# Designing a minibinder for a GIY-YIG nuclease family protein

The target is a GIY-YIG nuclease family protein from Alphaproteobacteria, possibly a single domain of it.

Target sequence: MDRQERKAAVAAYKERKPAWGVYAIICAATGEAWVGSSLRVDTQKNRIWFELGLGKSPHAALQAAWNQHGGSVFRFEELERLREDFPELERDDELKKRQALWQSRLQASAV

The starting binder has 74 residues: SIEELFDQFYEKNPELAKKYSKEEFALLMVSGNPEAYQAMAAEALKEGISLDELDEFIEKFGEEAYIELYPEAN

The predicted pose of the binder on its target:
Amino acid sequence: MDRQERKAAVAAYKERKPAWGVYAIICAATGEAWVGSSLRVDTQKNRIWFELGLGKSPHAALQAAWNQHGGSVFRFEELERLREDFPELERDDELKKRQALWQSRLQASAV
Amino acid sequence: SIEELFDQFYEKNPELAKKYSKEEFALLMVSGNPEAYQAMAAEALKEGISLDELDEFIEKFGEEAYIELYPEAN
């Protein structure tokens, strides 16, 4: 990591906020979408892409589409975050609710 | 252990050691660098560490790396 990259990484870490949110995985070849939620939506893509690249996604339809069309036509999009001061006790239920609404809006499967 | 896994990974990748300290590499992982995550996740699975355990390790290790880089902030 060069000096500029290190300074940027440290600054981002110091300013780091909760990233509780909902995301979509979209196959550009078909327009098909999958919607999920995460406690770290800002880094969730790394894990999902690793699982898909290894052939080990727990989501069979998503894995099949990835294998058929190639990972390069897939994108990860953050759809929504809960506000920074959202009550932690209500977080998981609200994420489930927001995920279901986005699934309906995008006609997407759950992940 | 997860700490041993990171040390072994670092030793196997001498080009990273020429470019980054362990602490700098940990910050790269916490910042969401996909290549760093992919490499560490592959080693974790080989050692029988779940991705859930890895994600917890990344959070803890990133805090420790930050503290070591800016000790006056503690």

The target's site includes a helical stretch carrying Arg6, Val10, Tyr13 and Lys14, the nearby loop residue Arg16, and another helical stretch carrying Asn46, Arg47, Phe50 and Glu51. All structures and outcomes here come from computation, not measurement.

Each candidate makes one swap in the parent, the best binder so far. The parent changes only when a candidate improves on it.

## 1. Position 51

Phenylalanine in place of Leu51 is predicted to compromise affinity severely. In the parent, this helix 5 leucine rests against target Arg47, Phe50 and Glu51. The candidate cannot be placed reliably on the target, perhaps because a rigid ring overfills the space.

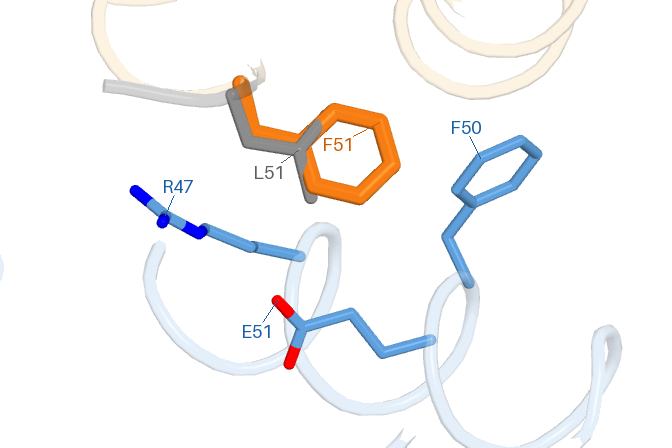
Phenylalanine (orange) in place of Leu51 (gray), with target Arg47, Phe50 and Glu51 in blue. Throughout, dashed lines are the polar contacts of just the one model drawn; the text follows the consensus of the predictions, so the two can differ.

## 2. Position 66

Phenylalanine in place of Tyr66 gives a predicted better binder than the parent. The helix 5 tyrosine lies against target Val10 and Lys14, whereas phenylalanine meets Val10 and Tyr13. Losing the hydroxyl may let the ring settle into more hydrophobic surroundings. This candidate becomes the parent.

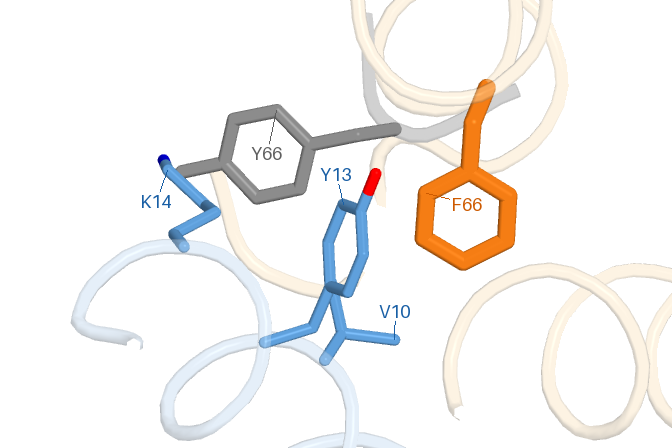
Phenylalanine in place of Tyr66, with target Val10, Tyr13 and Lys14.

## 3. Position 30

With aspartate in place of Val30, the modeled candidate binds far worse than the parent. The helix 3 valine contacts target Tyr13. Aspartate instead forms salt bridges with target Arg16 and Arg40, plus a backbone hydrogen bond to Arg40. Meanwhile, binder Leu27 leaves target Ala9 and Val10, and binder Pro34 leaves target Asn46. The new charge pairs apparently cannot repay the lost packing.

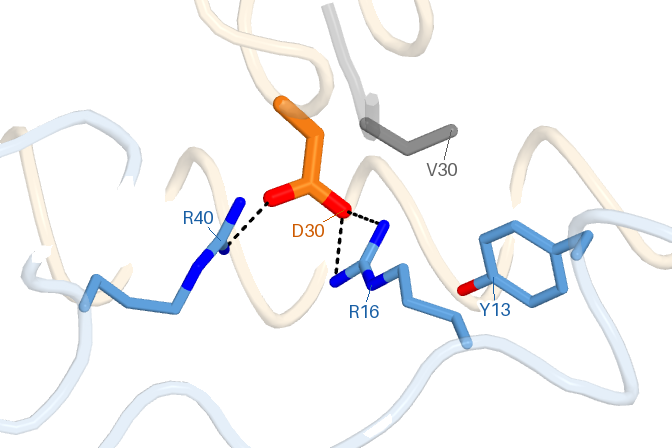
Aspartate in place of Val30, with target Tyr13, Arg16 and Arg40.

## 4. Position 62

Modeling methionine in place of Gly62 appears to impair binding greatly. The helix 5 glycine only grazes target Tyr13, and the candidate has no dependable bound arrangement. A long side chain may have no room where the helix passes the ring.

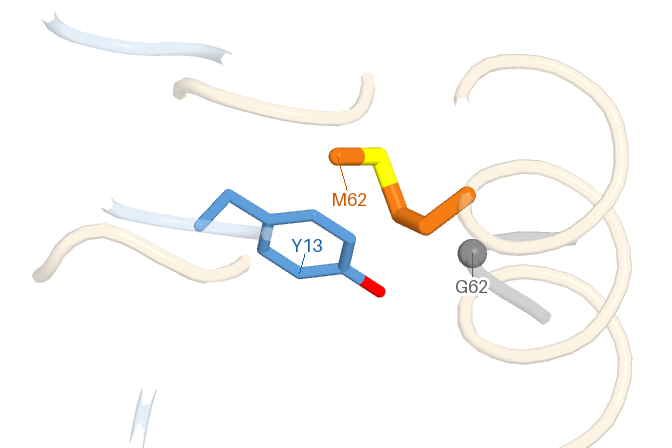
Methionine in place of Gly62, overlaid on the parent's pose, with target Tyr13.

## 5. Position 72

Aspartate in place of Glu72 sharply lowers predicted affinity. This loop glutamate forms a salt bridge with target Arg6, while aspartate holds no lasting contact, probably because it is one carbon shorter. Binder Glu24 picks up Arg6 and binder Leu27 gains target Tyr13, evidently without compensating.

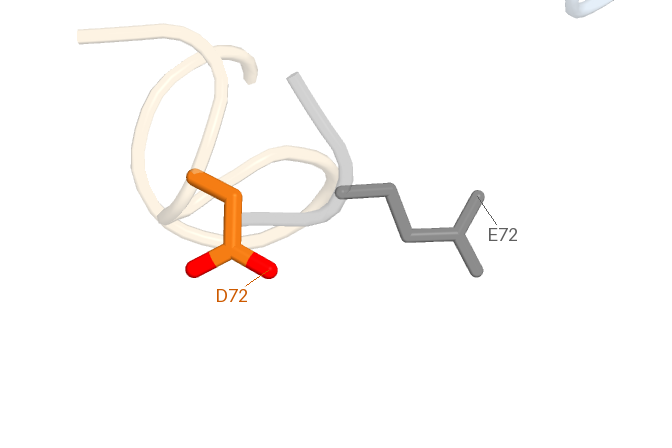
Aspartate in place of Glu72, with the parent overlaid on the candidate's pose.

## 6. Position 32

Serine in place of Gly32 is expected to make a much poorer binder. The loop glycine hydrogen-bonds through its backbone to target Asn46; with serine, the model finds no convincing placement. The loop may need glycine's small size or its unusual backbone angles.

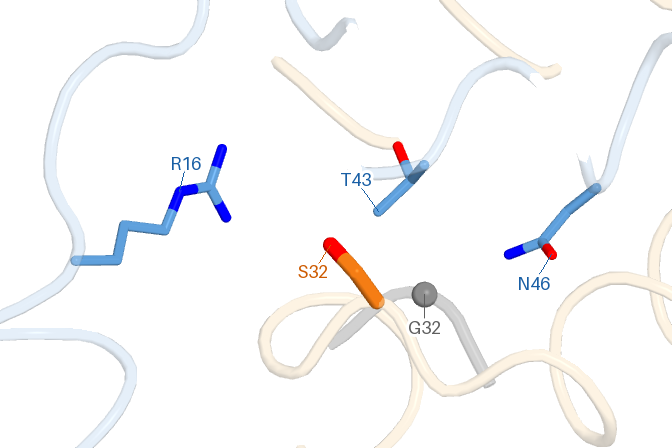
Serine in place of Gly32, with target Arg16, Thr43 and Asn46.

## 7. Position 55

With tyrosine in place of Asp55, the candidate is a far worse binder by prediction. The helix 5 aspartate makes a salt bridge with target Arg47, and the candidate's position on the target is uncertain. Either lost charge or added bulk could be responsible.

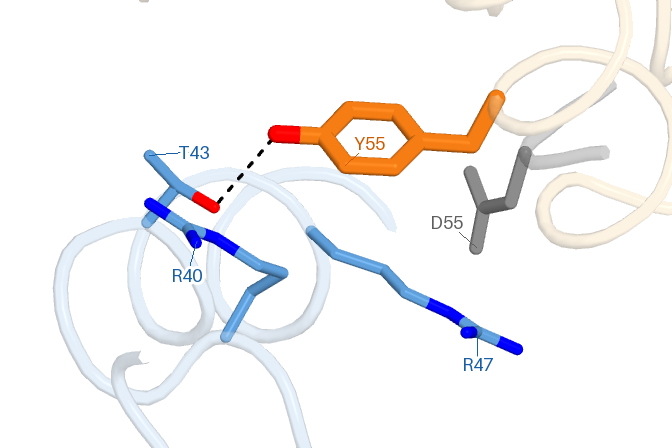
Tyrosine in place of Asp55, with target Arg40, Thr43 and Arg47.

## 8. Position 55

Glycine in place of Asp55 also appears to impair modeled binding greatly. Glycine cannot pair with target Arg47, and again no trustworthy complex emerges. Bulk cannot explain both results, which points toward the missing charge, although glycine may also loosen the helix.

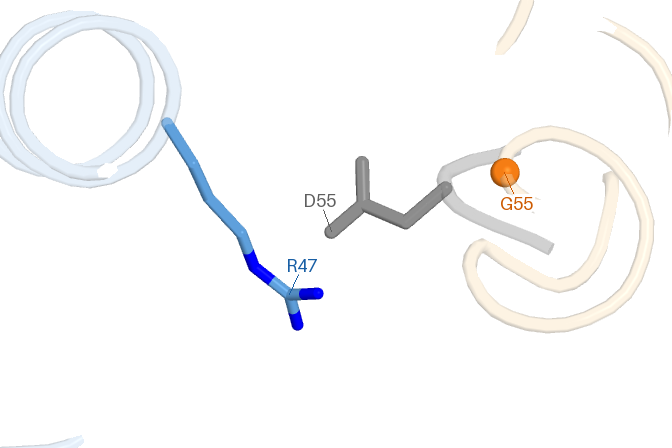
Glycine in place of Asp55, overlaid on the parent's pose, with target Arg47.

## 9. Position 23

Lysine in place of Glu23 is computed to cost a great deal of affinity. The helix 3 glutamate pairs with target Arg6. Lysine has no stable partner, and binder Leu27 loses target Val10. Reversing the charge plausibly turns attraction into repulsion.

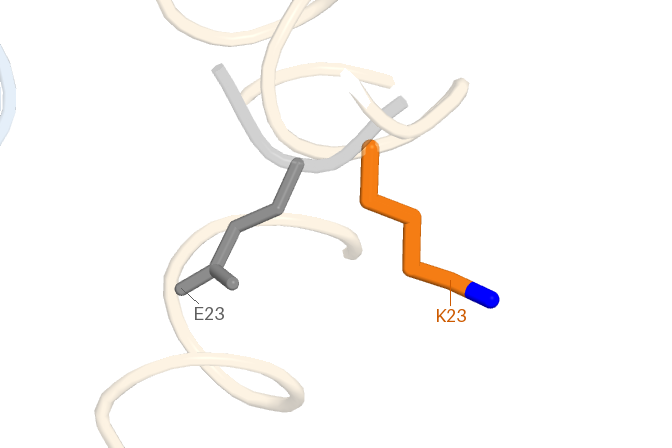
Lysine in place of Glu23, with the parent overlaid on the candidate's pose.

## 10. Position 24

Glutamine in place of Glu24 leaves predicted binding on par with the parent, which stays. Both side chains rest on target Met1 from helix 3, so charge seems dispensable here. Binder Leu27 again loses target Val10, suggesting that this loss alone need not be costly.

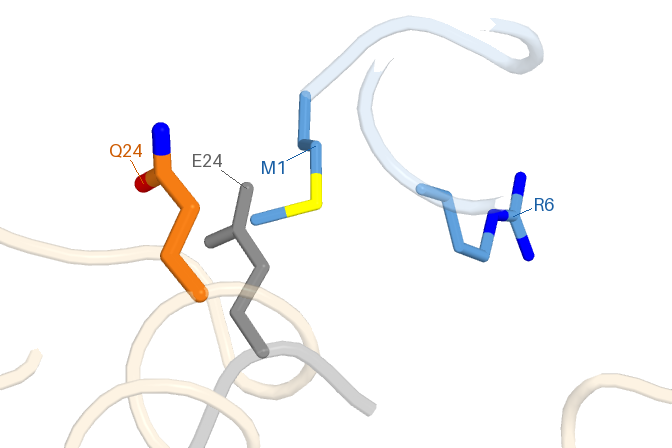
Glutamine in place of Glu24, with target Met1 and Arg6.

## 11. Position 55

With asparagine in place of Asp55, the candidate is computed to bind far worse than the parent. Asparagine still touches target Arg47 but makes no salt bridge, and binder Leu27 loses target Val10. Because asparagine nearly matches aspartate in shape, this is the clearest evidence that position 55 needs its negative charge.

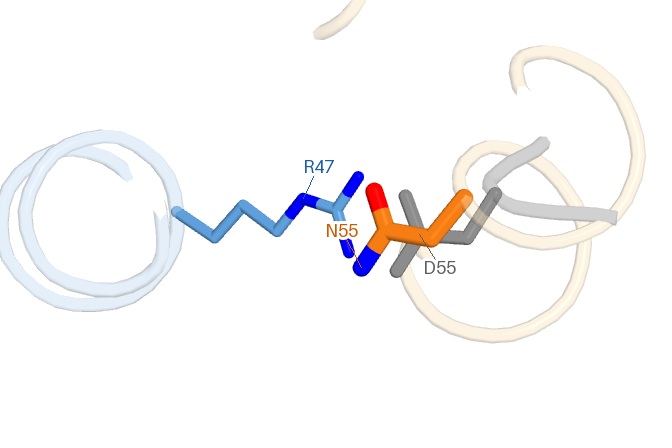
Asparagine in place of Asp55, with target Arg47.

## 12. Position 33

In the model, aspartate in place of Asn33 appears to weaken binding markedly. Either loop residue merely brushes target Asn46. Binder Leu27 loses target Val10, but it also does so in candidate 10, so the contacts leave this result unexplained.

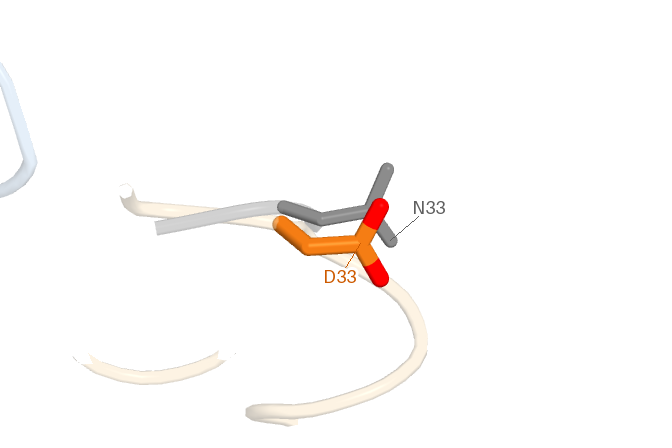
Aspartate in place of Asn33.

## 13. Position 34

Alanine in place of Pro34 boosts predicted affinity. The helix 4 proline sits against target Asn46, which alanine hardly reaches. Reduced contact does not itself explain the gain; relaxing proline's backbone constraint may help neighboring residues fit. This candidate becomes the parent, keeping Phe66.

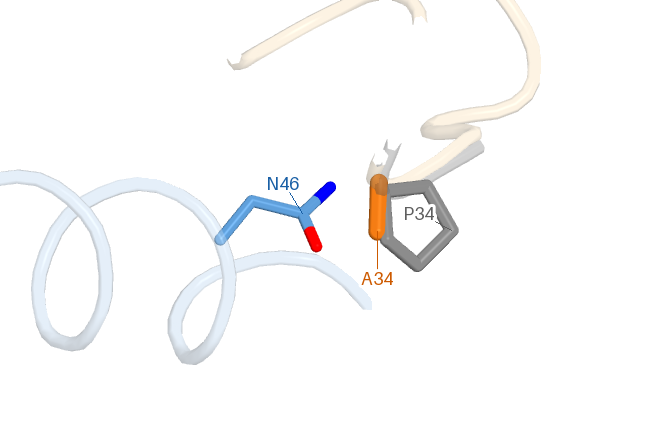
Alanine in place of Pro34, with target Asn46.

## 14. Position 30

Aspartate in place of Val30, now in the new parent, is predicted to make a much poorer binder. Valine's packing on target Tyr13 gives way to a hydrogen bond, and aspartate makes its earlier links to target Arg16 and Arg40. The binder shifts: its Ala42 gains target Phe50, while its Leu27 loses target Met1, Arg6 and Ala9. In both parents, then, new polar bonds seem a bad trade for helix 3 packing.

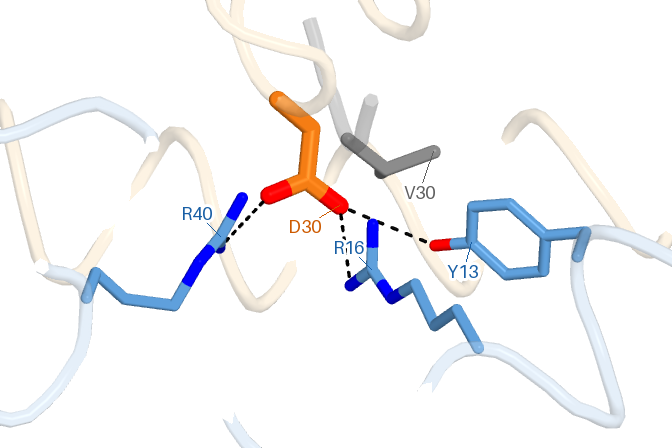
Aspartate in place of Val30, with target Tyr13, Arg16 and Arg40.

## 15. Position 37

With glutamine in place of Tyr37, the modeled candidate is a far worse binder. The helix 4 tyrosine lies across target Asn46 and Arg47, whereas the candidate docks unreliably. A flexible amide probably cannot replace the ring's broad surface.

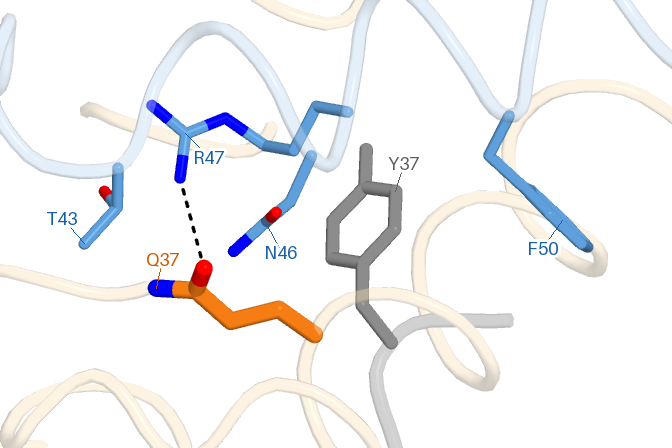
Glutamine in place of Tyr37, with target Thr43, Asn46, Arg47 and Phe50.

## 16. Position 59

Modeling aspartate in place of Glu59 appears to leave binding about unchanged, so the parent stays. This helix 5 position switches its salt bridge from target Arg16 to Arg40. Binder Ile67 gains target Tyr13, while binder Asn74 loses its hydrogen bond to target Lys14. Having another arginine within reach may make shortening tolerable here, unlike at position 72.

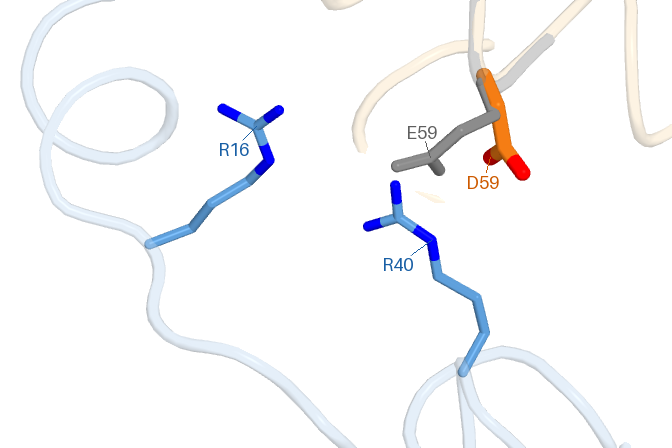
Aspartate in place of Glu59, with target Arg16 and Arg40.

## 17. Position 26

Proline in place of Ala26 heavily compromises predicted affinity. Neither residue holds a persistent target contact, and binder Ala42 even gains target Phe50, so contacts do not explain the drop. Proline lacks a backbone hydrogen-bond donor and may distort helix 3, which carries Leu27 and Val30.

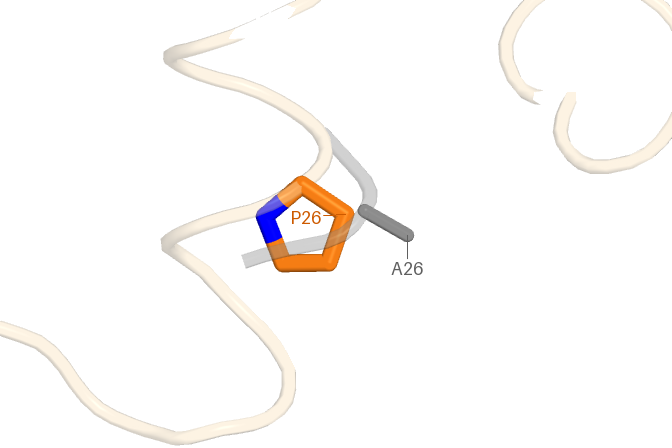
Proline in place of Ala26.

## What the target wants

The best design is candidate 13, carrying phenylalanine in place of Tyr66 and alanine in place of Pro34. It is predicted to bind far better than the starting design, with a confidently modeled interface.

Final sequence: SIEELFDQFYEKNPELAKKYSKEEFALLMVSGNAEAYQAMAAEALKEGISLDELDEFIEKFGEEAFIELYPEAN

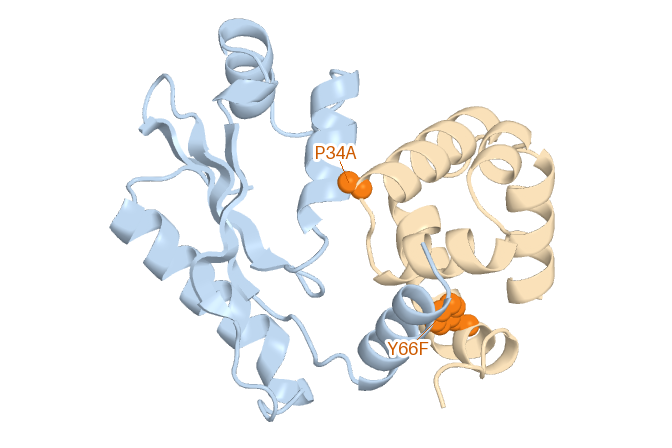
The final complex, with the target pale blue, the binder pale orange, and the binder's Ala34 and Phe66 side chains as orange spheres.

Around target Val10 and Tyr13, the predictions favor nonpolar binder residues: Val30 and Phe66, alongside Leu27. Around target Asn46, Arg47 and Phe50, they favor the ring of binder Tyr37 and the moderate bulk of Leu51. Binder Gln38, Ala41 and Leu45 also cover Phe50 but are untested.

The target's arginines appear to want acidic partners, most clearly binder Asp55, which joins Asp52 on Arg47. The predictions also favor keeping binder Glu23 and Glu72, though their bridges to target Arg6 are not among the final model's main contacts. Binder position 59 accepts either acid, and position 24 tolerates glutamine.

Finally, the predictions favor glycine at binder positions 32 and 62 and alanine over proline at 26 and 34. They argue against enlarging Leu51, neutralizing Asp55, or adding aspartate at 30 or 33, even though the target's site is rich in positive charge.